Engineer: A methionine in a loop of the target sits among several aromatic side chains of our antibody Fv. The target is the molybdopterin synthase sulfur carrier subunit from Pseudomonadota.

Target sequence: MIQLRYFASLREQLGRDTEAIEPSAGATVAELRAFLCARGEPWAAALAPEQRILAAVNQEMARPDSGVADGDEVAFFPPVTGG

Starting heavy and light chains: VH: EVQLVESGGGLVQPGGSLRLSCAASGFTSEYYYMNWVRQAPGKGLEWVGEIEIEMDGGTTHYAESVKGRFTISRDDSKNSLYLQMNSLKTEDTAVYYCARMSYAFSDLPVRLIGFDPWGQGTTVTVSS VL: DIVMTQTPLSLSVTPGQPASISCKSSQSLLDSDGNTKLNWVLQKPGQSPQRLIYEVSNRVSGVPDRFSGSGSGTDFTLKISRVEAEDVGVYYCMQILEPSTFGQGTKLEIK

Backbone model:
């Protein structure tokens, strides 16, 4: 299972902070985000391509084309500032 | 290996200009707030400025001592950070460090937790 | 700007003895996320600065447990329970709540 984490306003919009999904949902960050968007609301609006969302894979900042594998933790969150 | 390497330091006359570079390796610079910090000979650390990520507008902030004279920029396609220094003064003489603002992803919300790594520094000497 | 004030500015310690460095900020460093944005940074002689402690008390990986940070609000302390020769250098407190600022530094020497 891929472990998803949602932070900040994204967590509030989705009404949850974690979930597990099958590795078949996507092999990259971009594919995974698209899979989540395809669920419909609230994911479609919260993770829409025009939304400013960052990702991390196993606690490292990740690109849209970064690979995702079974057992990975993937975090989605809006940009963070220092105060 | 996560690294930052500064270059472009040297000797320059007061009123002159100099451009520093910072090359990042081992991480994708595009997603990190980046900073410049300087240290005058025998003195403490002084923050110079920061540049935010491009996704959030790439906004820059500067210490009052350099505002209007220094400009921070980034080129994420080259994994690089720059400091353009104009109208240099003798008090700008220092070692200049670039530094990455790090994240924490533990059980707490994603958050910024300080500078890591720091580069090795490049020396700027402003002297007539 | 948030002003960071360290005391003492210089400290000479016999090896094996404790050391304590105080840092005061001109305003609270507690962020809206519930975390206090206070770091300790060490610069060893001839080296680049390195992060020692973040969020008041969290040691960076590889930092010995003889280093401990404490404090809240505006008052912070770095303690070294038993000073070693490799601990010499300049210690800075640093805040990241606003555009970052540093204390003046505390030079730790072995006598």
């Amino acid at each position: 299972m891929i472990q998803l984490r949602y932070f900040a306003s994204l967590r509030e919009q989705l009404g949850r902070d974690t979930e597990a999904i099958e590795p078949s949902a996507g092999a990259t960050v971009a594919e995974l985000r698209a899979f989540l968007c395809a669920r419909g609301e609230p994911w479609a609006a919260a993770l829409a391509p025009e939304q400013r969302i960052l990702a991390a894979v196993n606690q490292e900042m990740a690109r849209p084309d970064s690979g995702v594998a079974d057992g990975d933790e993937v975090a989605f969150f809006p940009p963070v500032t220092g105060g | 290996e996560v690294q930052l390497v500064e270059s472009g330091g040297g000797l320059v006359q007061p009123g002159g200009s100099l451009r520093l570079s910072c090359a990042a390796s081992g991480f994708t610079s595009e997603y990190y707030y980046m900073n410049w910090v300087r240290q005058a000979p025998g003195k403490g650390l002084e923050w110079v400025g920061e540049i935010e990520i491009e996704m959030d507008g790439g906004t820059t902030h500067y210490a009052e001592s350099v505002k209007g004279r220094f400009t921070i920029s980034r080129d994420d396609s080259k994994n690089s950070l720059y400091l353009q220094m104009n109208s240099l003064k003798t008090e700008d003489t220092a070692v200049y460090y670039c530094a990455r603002m790090s994240y924490a992803f533990s059980d707490l919300p994603v958050r910024l937790i300080g500078f890591d790594p720091w580069g090795q520094g490049t020396t700027v000497t402003v002297s007539s | 700007d948030i002003v960071m004030t360290q005391t003492p500015l210089s400290l000479s310690v016999t090896p094996g003895q404790p050391a304590s460095i105080s840092c005061k900020s001109s305003q609270s460093l507690l962020d809206s996320d519930g975390n206090t944005k206070l770091n300790w940074v060490l610069q060893k002689p001839g080296q680049s600065p390195q992060r020692l402690i973040y969020e008041v008390s969290n040691r960076v990986s590889g930092v010995p447990d003889r280093f401990s940070g404490s404090g809240s609000g505006t008052d912070f302390t770095l303690k070294i329970s038993r000073v070693e020769a490799e601990d010499v250098g300049v210690y800075y407190c640093m805040q990241i709540l606003e555009p970052s600022t540093f204390g003046q530094g505390t030079k730790l020497e072995i006598k």

Numbering runs sequentially along each chain. How do the two proteins meet?

Analyst: Every structure and binding outcome here is predicted, and none is measured. That methionine, target Met61, touches heavy Tyr31, Tyr32, Tyr103 and Phe105. Heavy CDR3 also covers target Phe7, Phe77 and Val80, while heavy Glu30 and Asp56 form salt bridges with target Arg63 and Arg52, respectively. Each design is an edit of the incumbent, the best so far, and is compared with it.

Engineer: Is the design with heavy methionine 55 to glycine better or worse at binding than the start?

Analyst: It is predicted to be far worse. In CDR2, heavy Met55 lies against target Arg52, Ile53, Leu54 and Pro79, with a backbone hydrogen bond to Arg52. Glycine has no side chain to fill that space, which may be why no reliable pose emerges.

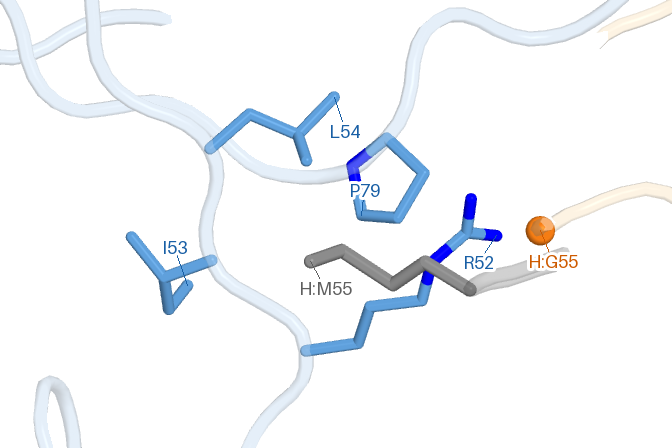
Heavy methionine 55 to glycine, with the old side chain in gray, the new residue in orange, and target Arg52, Ile53, Leu54 and Pro79 in blue. Each close-up shows one of several predicted models, with close polar atoms joined by dashes; the description keeps to bonds found in a majority of the models.

Engineer: How does heavy tyrosine 103 to methionine affect the favourability of binding?

Analyst: Computed favourability drops sharply. The tyrosine, in CDR3, rests on target Met61 and Val80, whereas the methionine design cannot be placed with confidence. A flexible chain probably spans those residues less well than a broad, rigid ring.

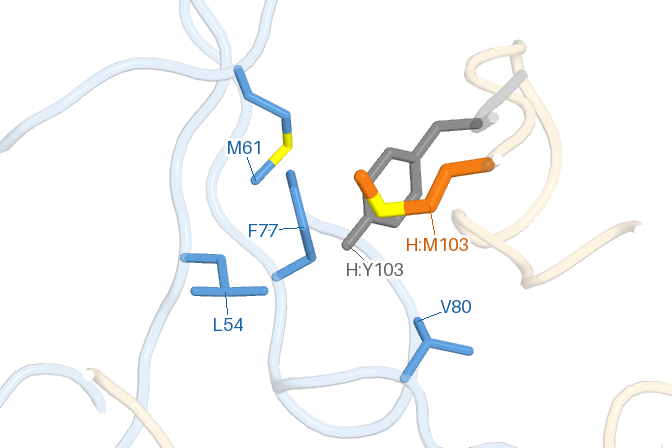
Heavy tyrosine 103 to methionine, beside target Leu54, Met61, Phe77 and Val80.

Engineer: Is the binder improved by heavy arginine 111 to isoleucine?

Analyst: It appears not; predicted binding worsens greatly. This CDR3 arginine only grazes target Val80, yet with isoleucine the pose becomes uncertain. So slight a contact does not explain the loss.

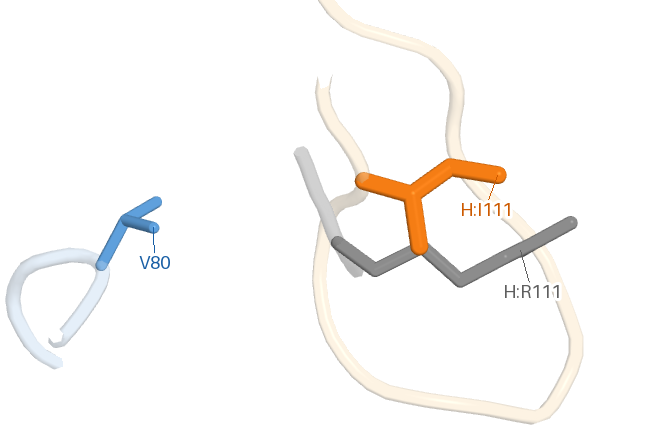
Heavy arginine 111 to isoleucine, near target Val80.

Engineer: Does heavy phenylalanine 105 to histidine bind better or worse than the incumbent?

Analyst: Far worse, by prediction. Heavy Phe105, in CDR3, nestles against target Ala56, Gln59, Met61 and Phe77, and its backbone hydrogen-bonds to target Arg5. Histidine yields no dependable pose, perhaps because its smaller, polar ring suits this mostly hydrophobic patch poorly.

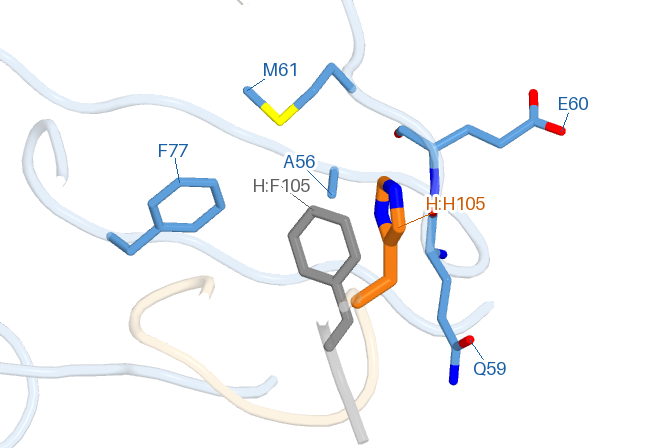
Heavy phenylalanine 105 to histidine, laid onto the earlier pose, with target Ala56, Gln59, Met61 and Phe77.

Engineer: What does light isoleucine 96 to tyrosine do to the favourability of binding?

Analyst: It is essentially unaffected in the model. Neither side chain keeps a steady contact with the target from this light CDR3 position, so the ring seems to have nothing to act on. The start remains the incumbent.

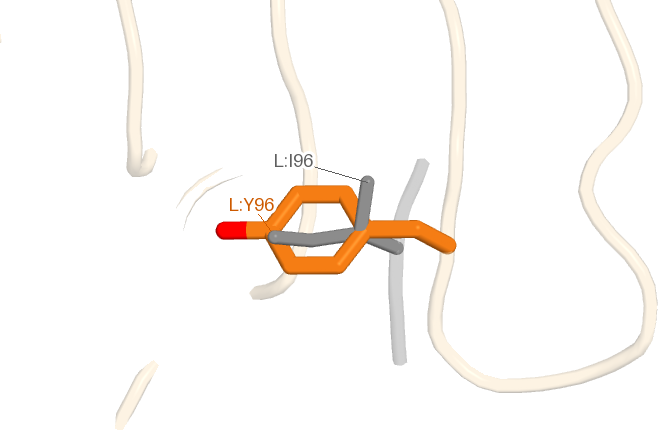
Light isoleucine 96 to tyrosine, with no target residue close enough to draw.

Engineer: Is the binder helped or harmed by heavy threonine 28 to proline?

Analyst: Helped, it appears: predicted binding improves, and this design becomes the incumbent. The CDR1 threonine touches target Arg63, while proline reaches Met61 as well. Its nonpolar ring may fit there better and stiffen the loop. The gain comes although heavy Ile53 loses contact with target Leu54, and heavy Met55 with target Ile53.

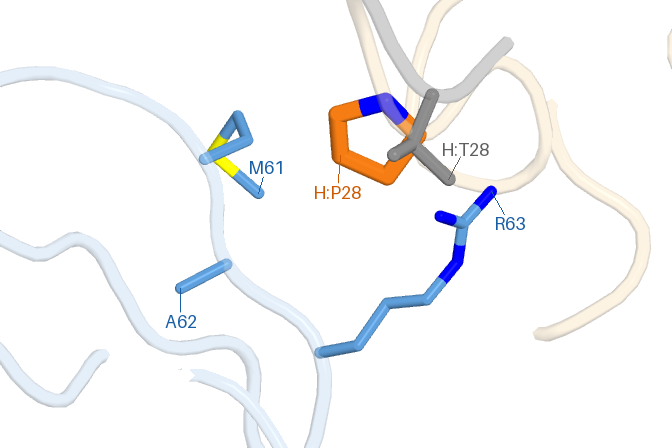
Heavy threonine 28 to proline, beside target Met61, Ala62 and Arg63.

Engineer: Is heavy valine 110 to phenylalanine better or worse than that incumbent?

Analyst: Its modelled binding is far worse. The CDR3 valine fits against target Phe7, Phe77 and Val80; phenylalanine loses Phe7, and the pose shifts. Heavy Tyr32 gains hydrogen bonds to target Glu60 and the Met61 backbone, and heavy Arg100 pairs with that glutamate. However, heavy Tyr33 and Tyr103 lose their hold on target Val80, and the salt bridge from heavy Asp56 breaks. The ring is probably too bulky for the original fit.

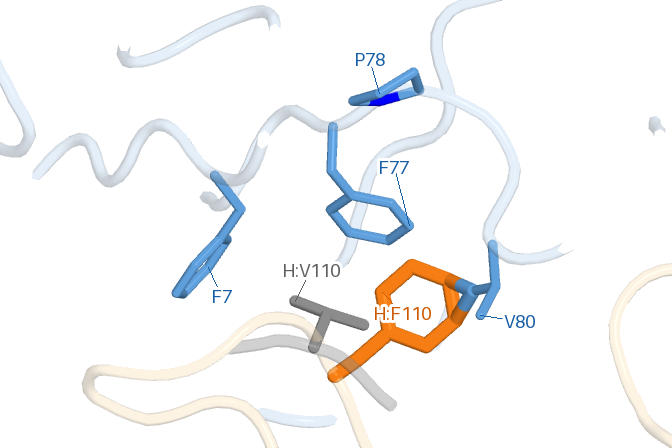
Heavy valine 110 to phenylalanine, with target Phe7, Phe77, Pro78 and Val80.

Engineer: How is the favourability of binding affected by heavy phenylalanine 105 to tyrosine?

Analyst: It is predicted to fall steeply. Phenylalanine sits against target Ala56, Gln59, Met61 and Phe77, but one added hydroxyl leaves no trustworthy pose. Together with histidine, this suggests a snug site that tolerates neither extra polarity nor a different shape easily.

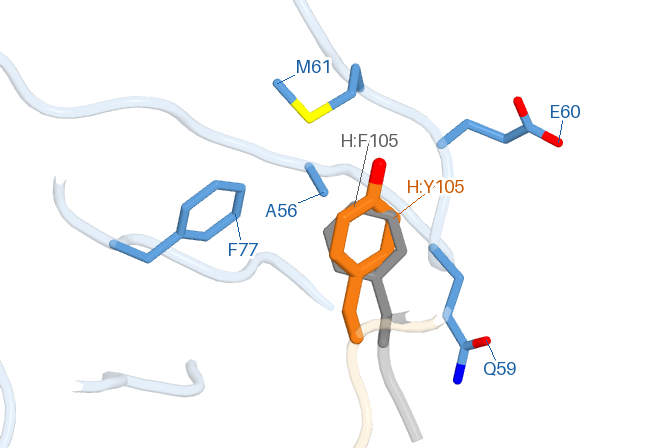
Heavy phenylalanine 105 to tyrosine, with target Ala56, Gln59, Met61 and Phe77.

Engineer: Does heavy aspartate 56 to leucine improve the binder or set it back?

Analyst: It appears to improve it greatly, by prediction, and leucine joins heavy Pro28 in the incumbent. The CDR2 aspartate forms a salt bridge with target Arg52 and touches Pro79. Leucine gives up the bridge and lies against target Pro79 and Thr81. A charge pair must repay the cost of shedding water, so nonpolar packing may be worth more here.

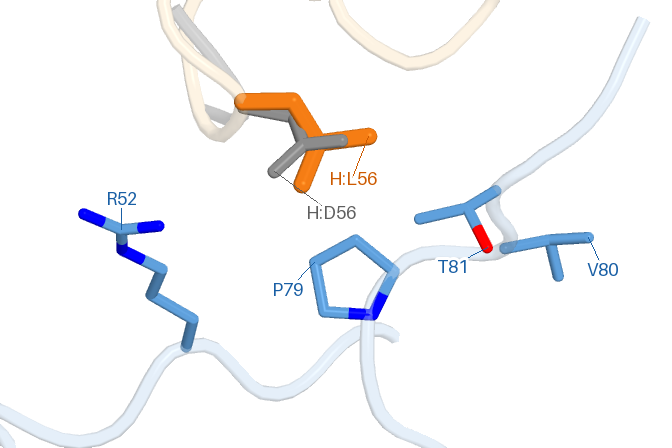
Heavy aspartate 56 to leucine, beside target Arg52, Pro79, Val80 and Thr81.

Engineer: Does heavy valine 110 to glutamate make a stronger or weaker binder?

Analyst: A weaker one, as computed. Glutamate touches the same target residues as valine, Phe7, Phe77 and Val80, so the contacts alone do not account for it. The likely cost is a charge held against a hydrophobic surface.

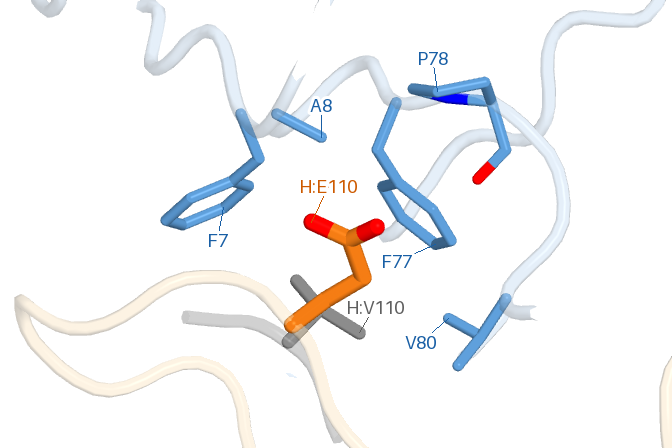
Heavy valine 110 to glutamate, with target Phe7, Phe77 and Val80.

Engineer: How does favourability respond to light leucine 97 to lysine?

Analyst: It is expected to stay about level, so the incumbent stands. Either residue, in light CDR3, merely brushes the target's terminal Gly83, probably too lightly for the new charge to matter.

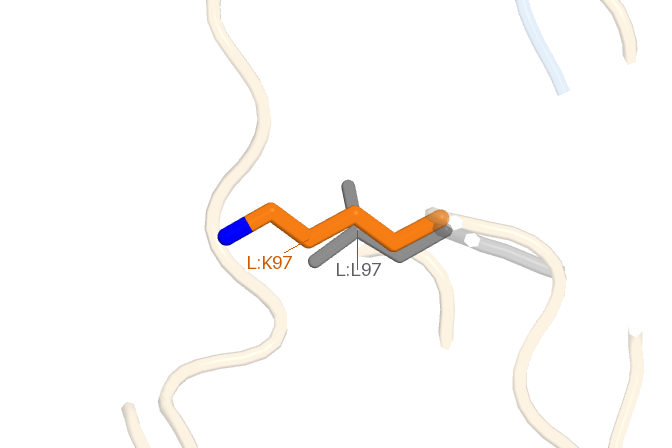
Light leucine 97 to lysine, with no target residue near enough to show.

Engineer: Is the binder improved by heavy valine 110 to glutamine?

Analyst: It appears not; modelled binding is much worse. Glutamine keeps target Phe77 and Val80 but trades Phe7 for Met61. Heavy Pro109 takes up target Phe7, while heavy Tyr103 and Leu112 both come off target Val80. Glutamine is neutral, so charge cannot be the whole problem at this position. All three replacements point to a need for something compact and nonpolar.

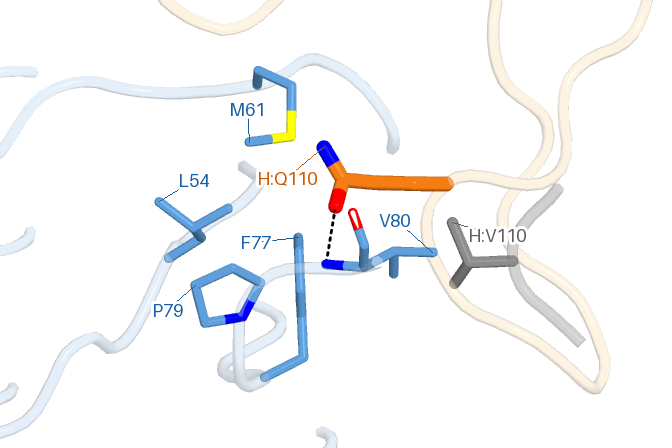
Heavy valine 110 to glutamine, with the old binder laid onto the new pose, beside target Met61, Phe77 and Val80.

Engineer: Is heavy serine 29 to arginine better or worse at binding than the incumbent?

Analyst: It is predicted to be worse. Both residues only skim target Arg63 from CDR1, and heavy Tyr31 gains a contact with target Ala62, so the contacts offer no clear cause. Repulsion between the two arginines is one possibility.

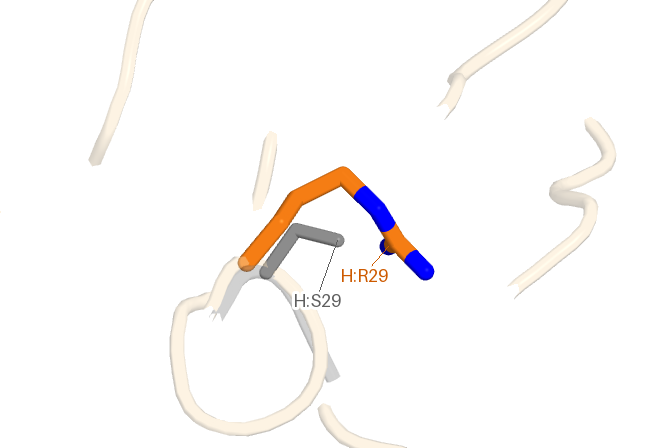
Heavy serine 29 to arginine, with no target residue within drawing range.

Engineer: What happens to favourability with heavy arginine 111 to leucine?

Analyst: It is about unchanged in the prediction, and arginine stays. The faint touch on target Val80 disappears, and heavy Phe105 loses target Met61. The positive charge therefore seems dispensable. Isoleucine's poor showing may reflect its branching next to the backbone, though that edit belongs to an earlier incumbent, which clouds the comparison.

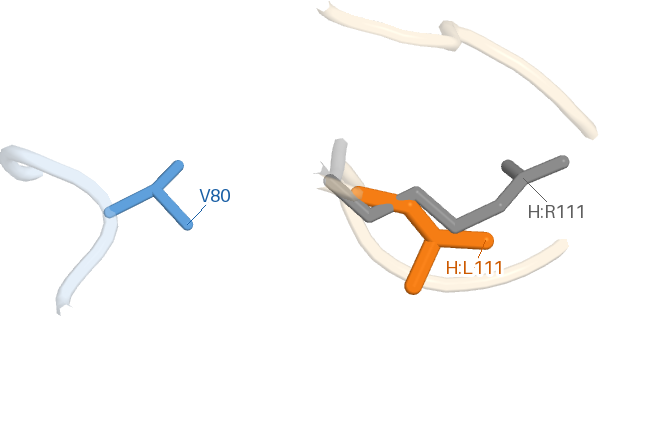
Heavy arginine 111 to leucine, near target Val80.

Engineer: Does the binder gain or lose from heavy proline 109 to glutamine?

Analyst: It appears to gain: computed binding is better, and the edit is carried forward. Both residues make only glancing contact with target Phe7. Elsewhere, the backbone of heavy Leu108 gains a hydrogen bond to target Arg11 and heavy Tyr31 settles on target Ala62, while heavy Phe105 leaves target Met61. Removing proline's constraint may let CDR3 position its backbone better.

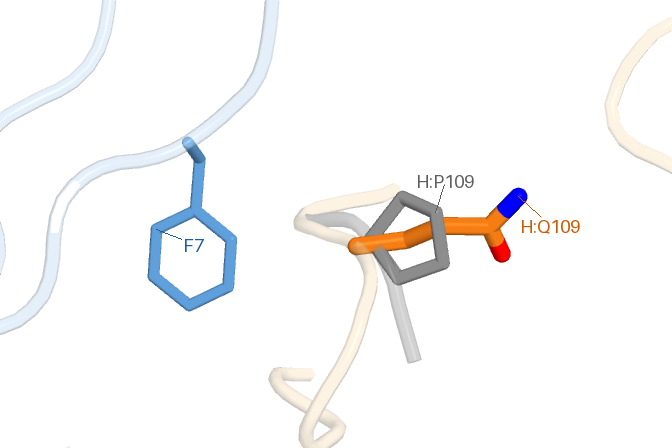
Heavy proline 109 to glutamine, near target Phe7.

Engineer: How does heavy tyrosine 33 to asparagine affect the favourability of binding?

Analyst: Predicted favourability hardly moves, so the incumbent keeps tyrosine. This CDR1 residue hydrogen-bonds to the backbone of target Val80, whereas asparagine has no lasting target contact. Heavy Leu56 picks up target Thr81 in this design, which may compensate, or the bond may simply contribute little.

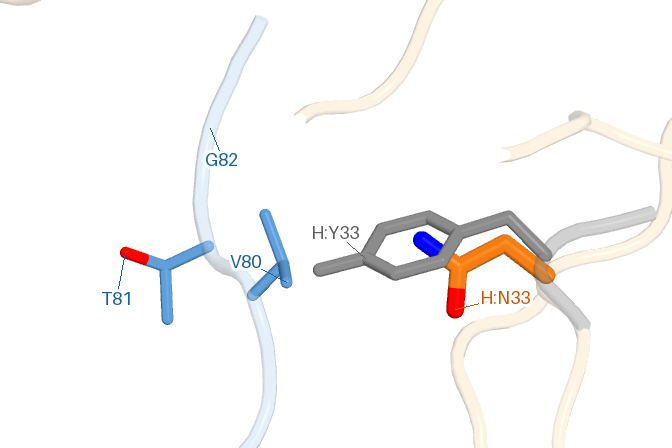
Heavy tyrosine 33 to asparagine, beside target Val80, Thr81 and Gly82.

Engineer: Which design ranks highest overall?

Analyst: The one carrying three heavy edits: threonine 28 to proline, aspartate 56 to leucine and proline 109 to glutamine. It is predicted to bind far better than the start, with a confidently modelled interface.

Its sequence: VH: EVQLVESGGGLVQPGGSLRLSCAASGFPSEYYYMNWVRQAPGKGLEWVGEIEIEMLGGTTHYAESVKGRFTISRDDSKNSLYLQMNSLKTEDTAVYYCARMSYAFSDLQVRLIGFDPWGQGTTVTVSS VL: DIVMTQTPLSLSVTPGQPASISCKSSQSLLDSDGNTKLNWVLQKPGQSPQRLIYEVSNRVSGVPDRFSGSGSGTDFTLKISRVEAEDVGVYYCMQILEPSTFGQGTKLEIK

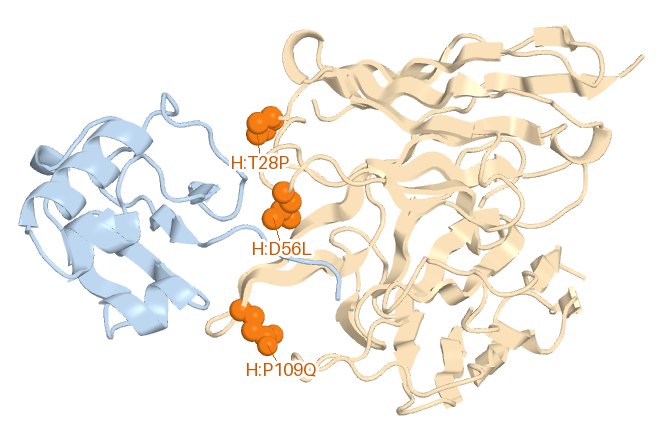
The whole final complex, with the target in pale blue, the binder in pale orange and the side chains that differ from the start as orange spheres.

Engineer: What does this target want from a binder?

Analyst: The predictions favour closely fitted hydrophobic contacts from the heavy chain. In CDR3, that means phenylalanine at 105 against target Ala56 and Phe77, tyrosine at 103 across target Met61 and Val80, and a compact valine at 110 against target Phe7, Phe77 and Val80. In CDR2, they favour methionine at 55 and leucine at 56 around target Pro79, and in CDR1, proline at 28 beside target Met61 and Arg63.

Polar contacts accompany this packing: heavy Glu30 pairs with target Arg63 and heavy Asp107 with target Arg5, though no edit tests either pair. Glutamine is favoured over proline at heavy 109, apparently because the neighbouring backbone can then reach target Arg11.

On the heavy chain, the predictions argue against polar rings at 105, bulky or polar side chains at 110, glycine at 55, methionine at 103, isoleucine at 111 and arginine at 29. Heavy 33 and light 96 and 97 tolerate the edits tried, with no expected gain in binding.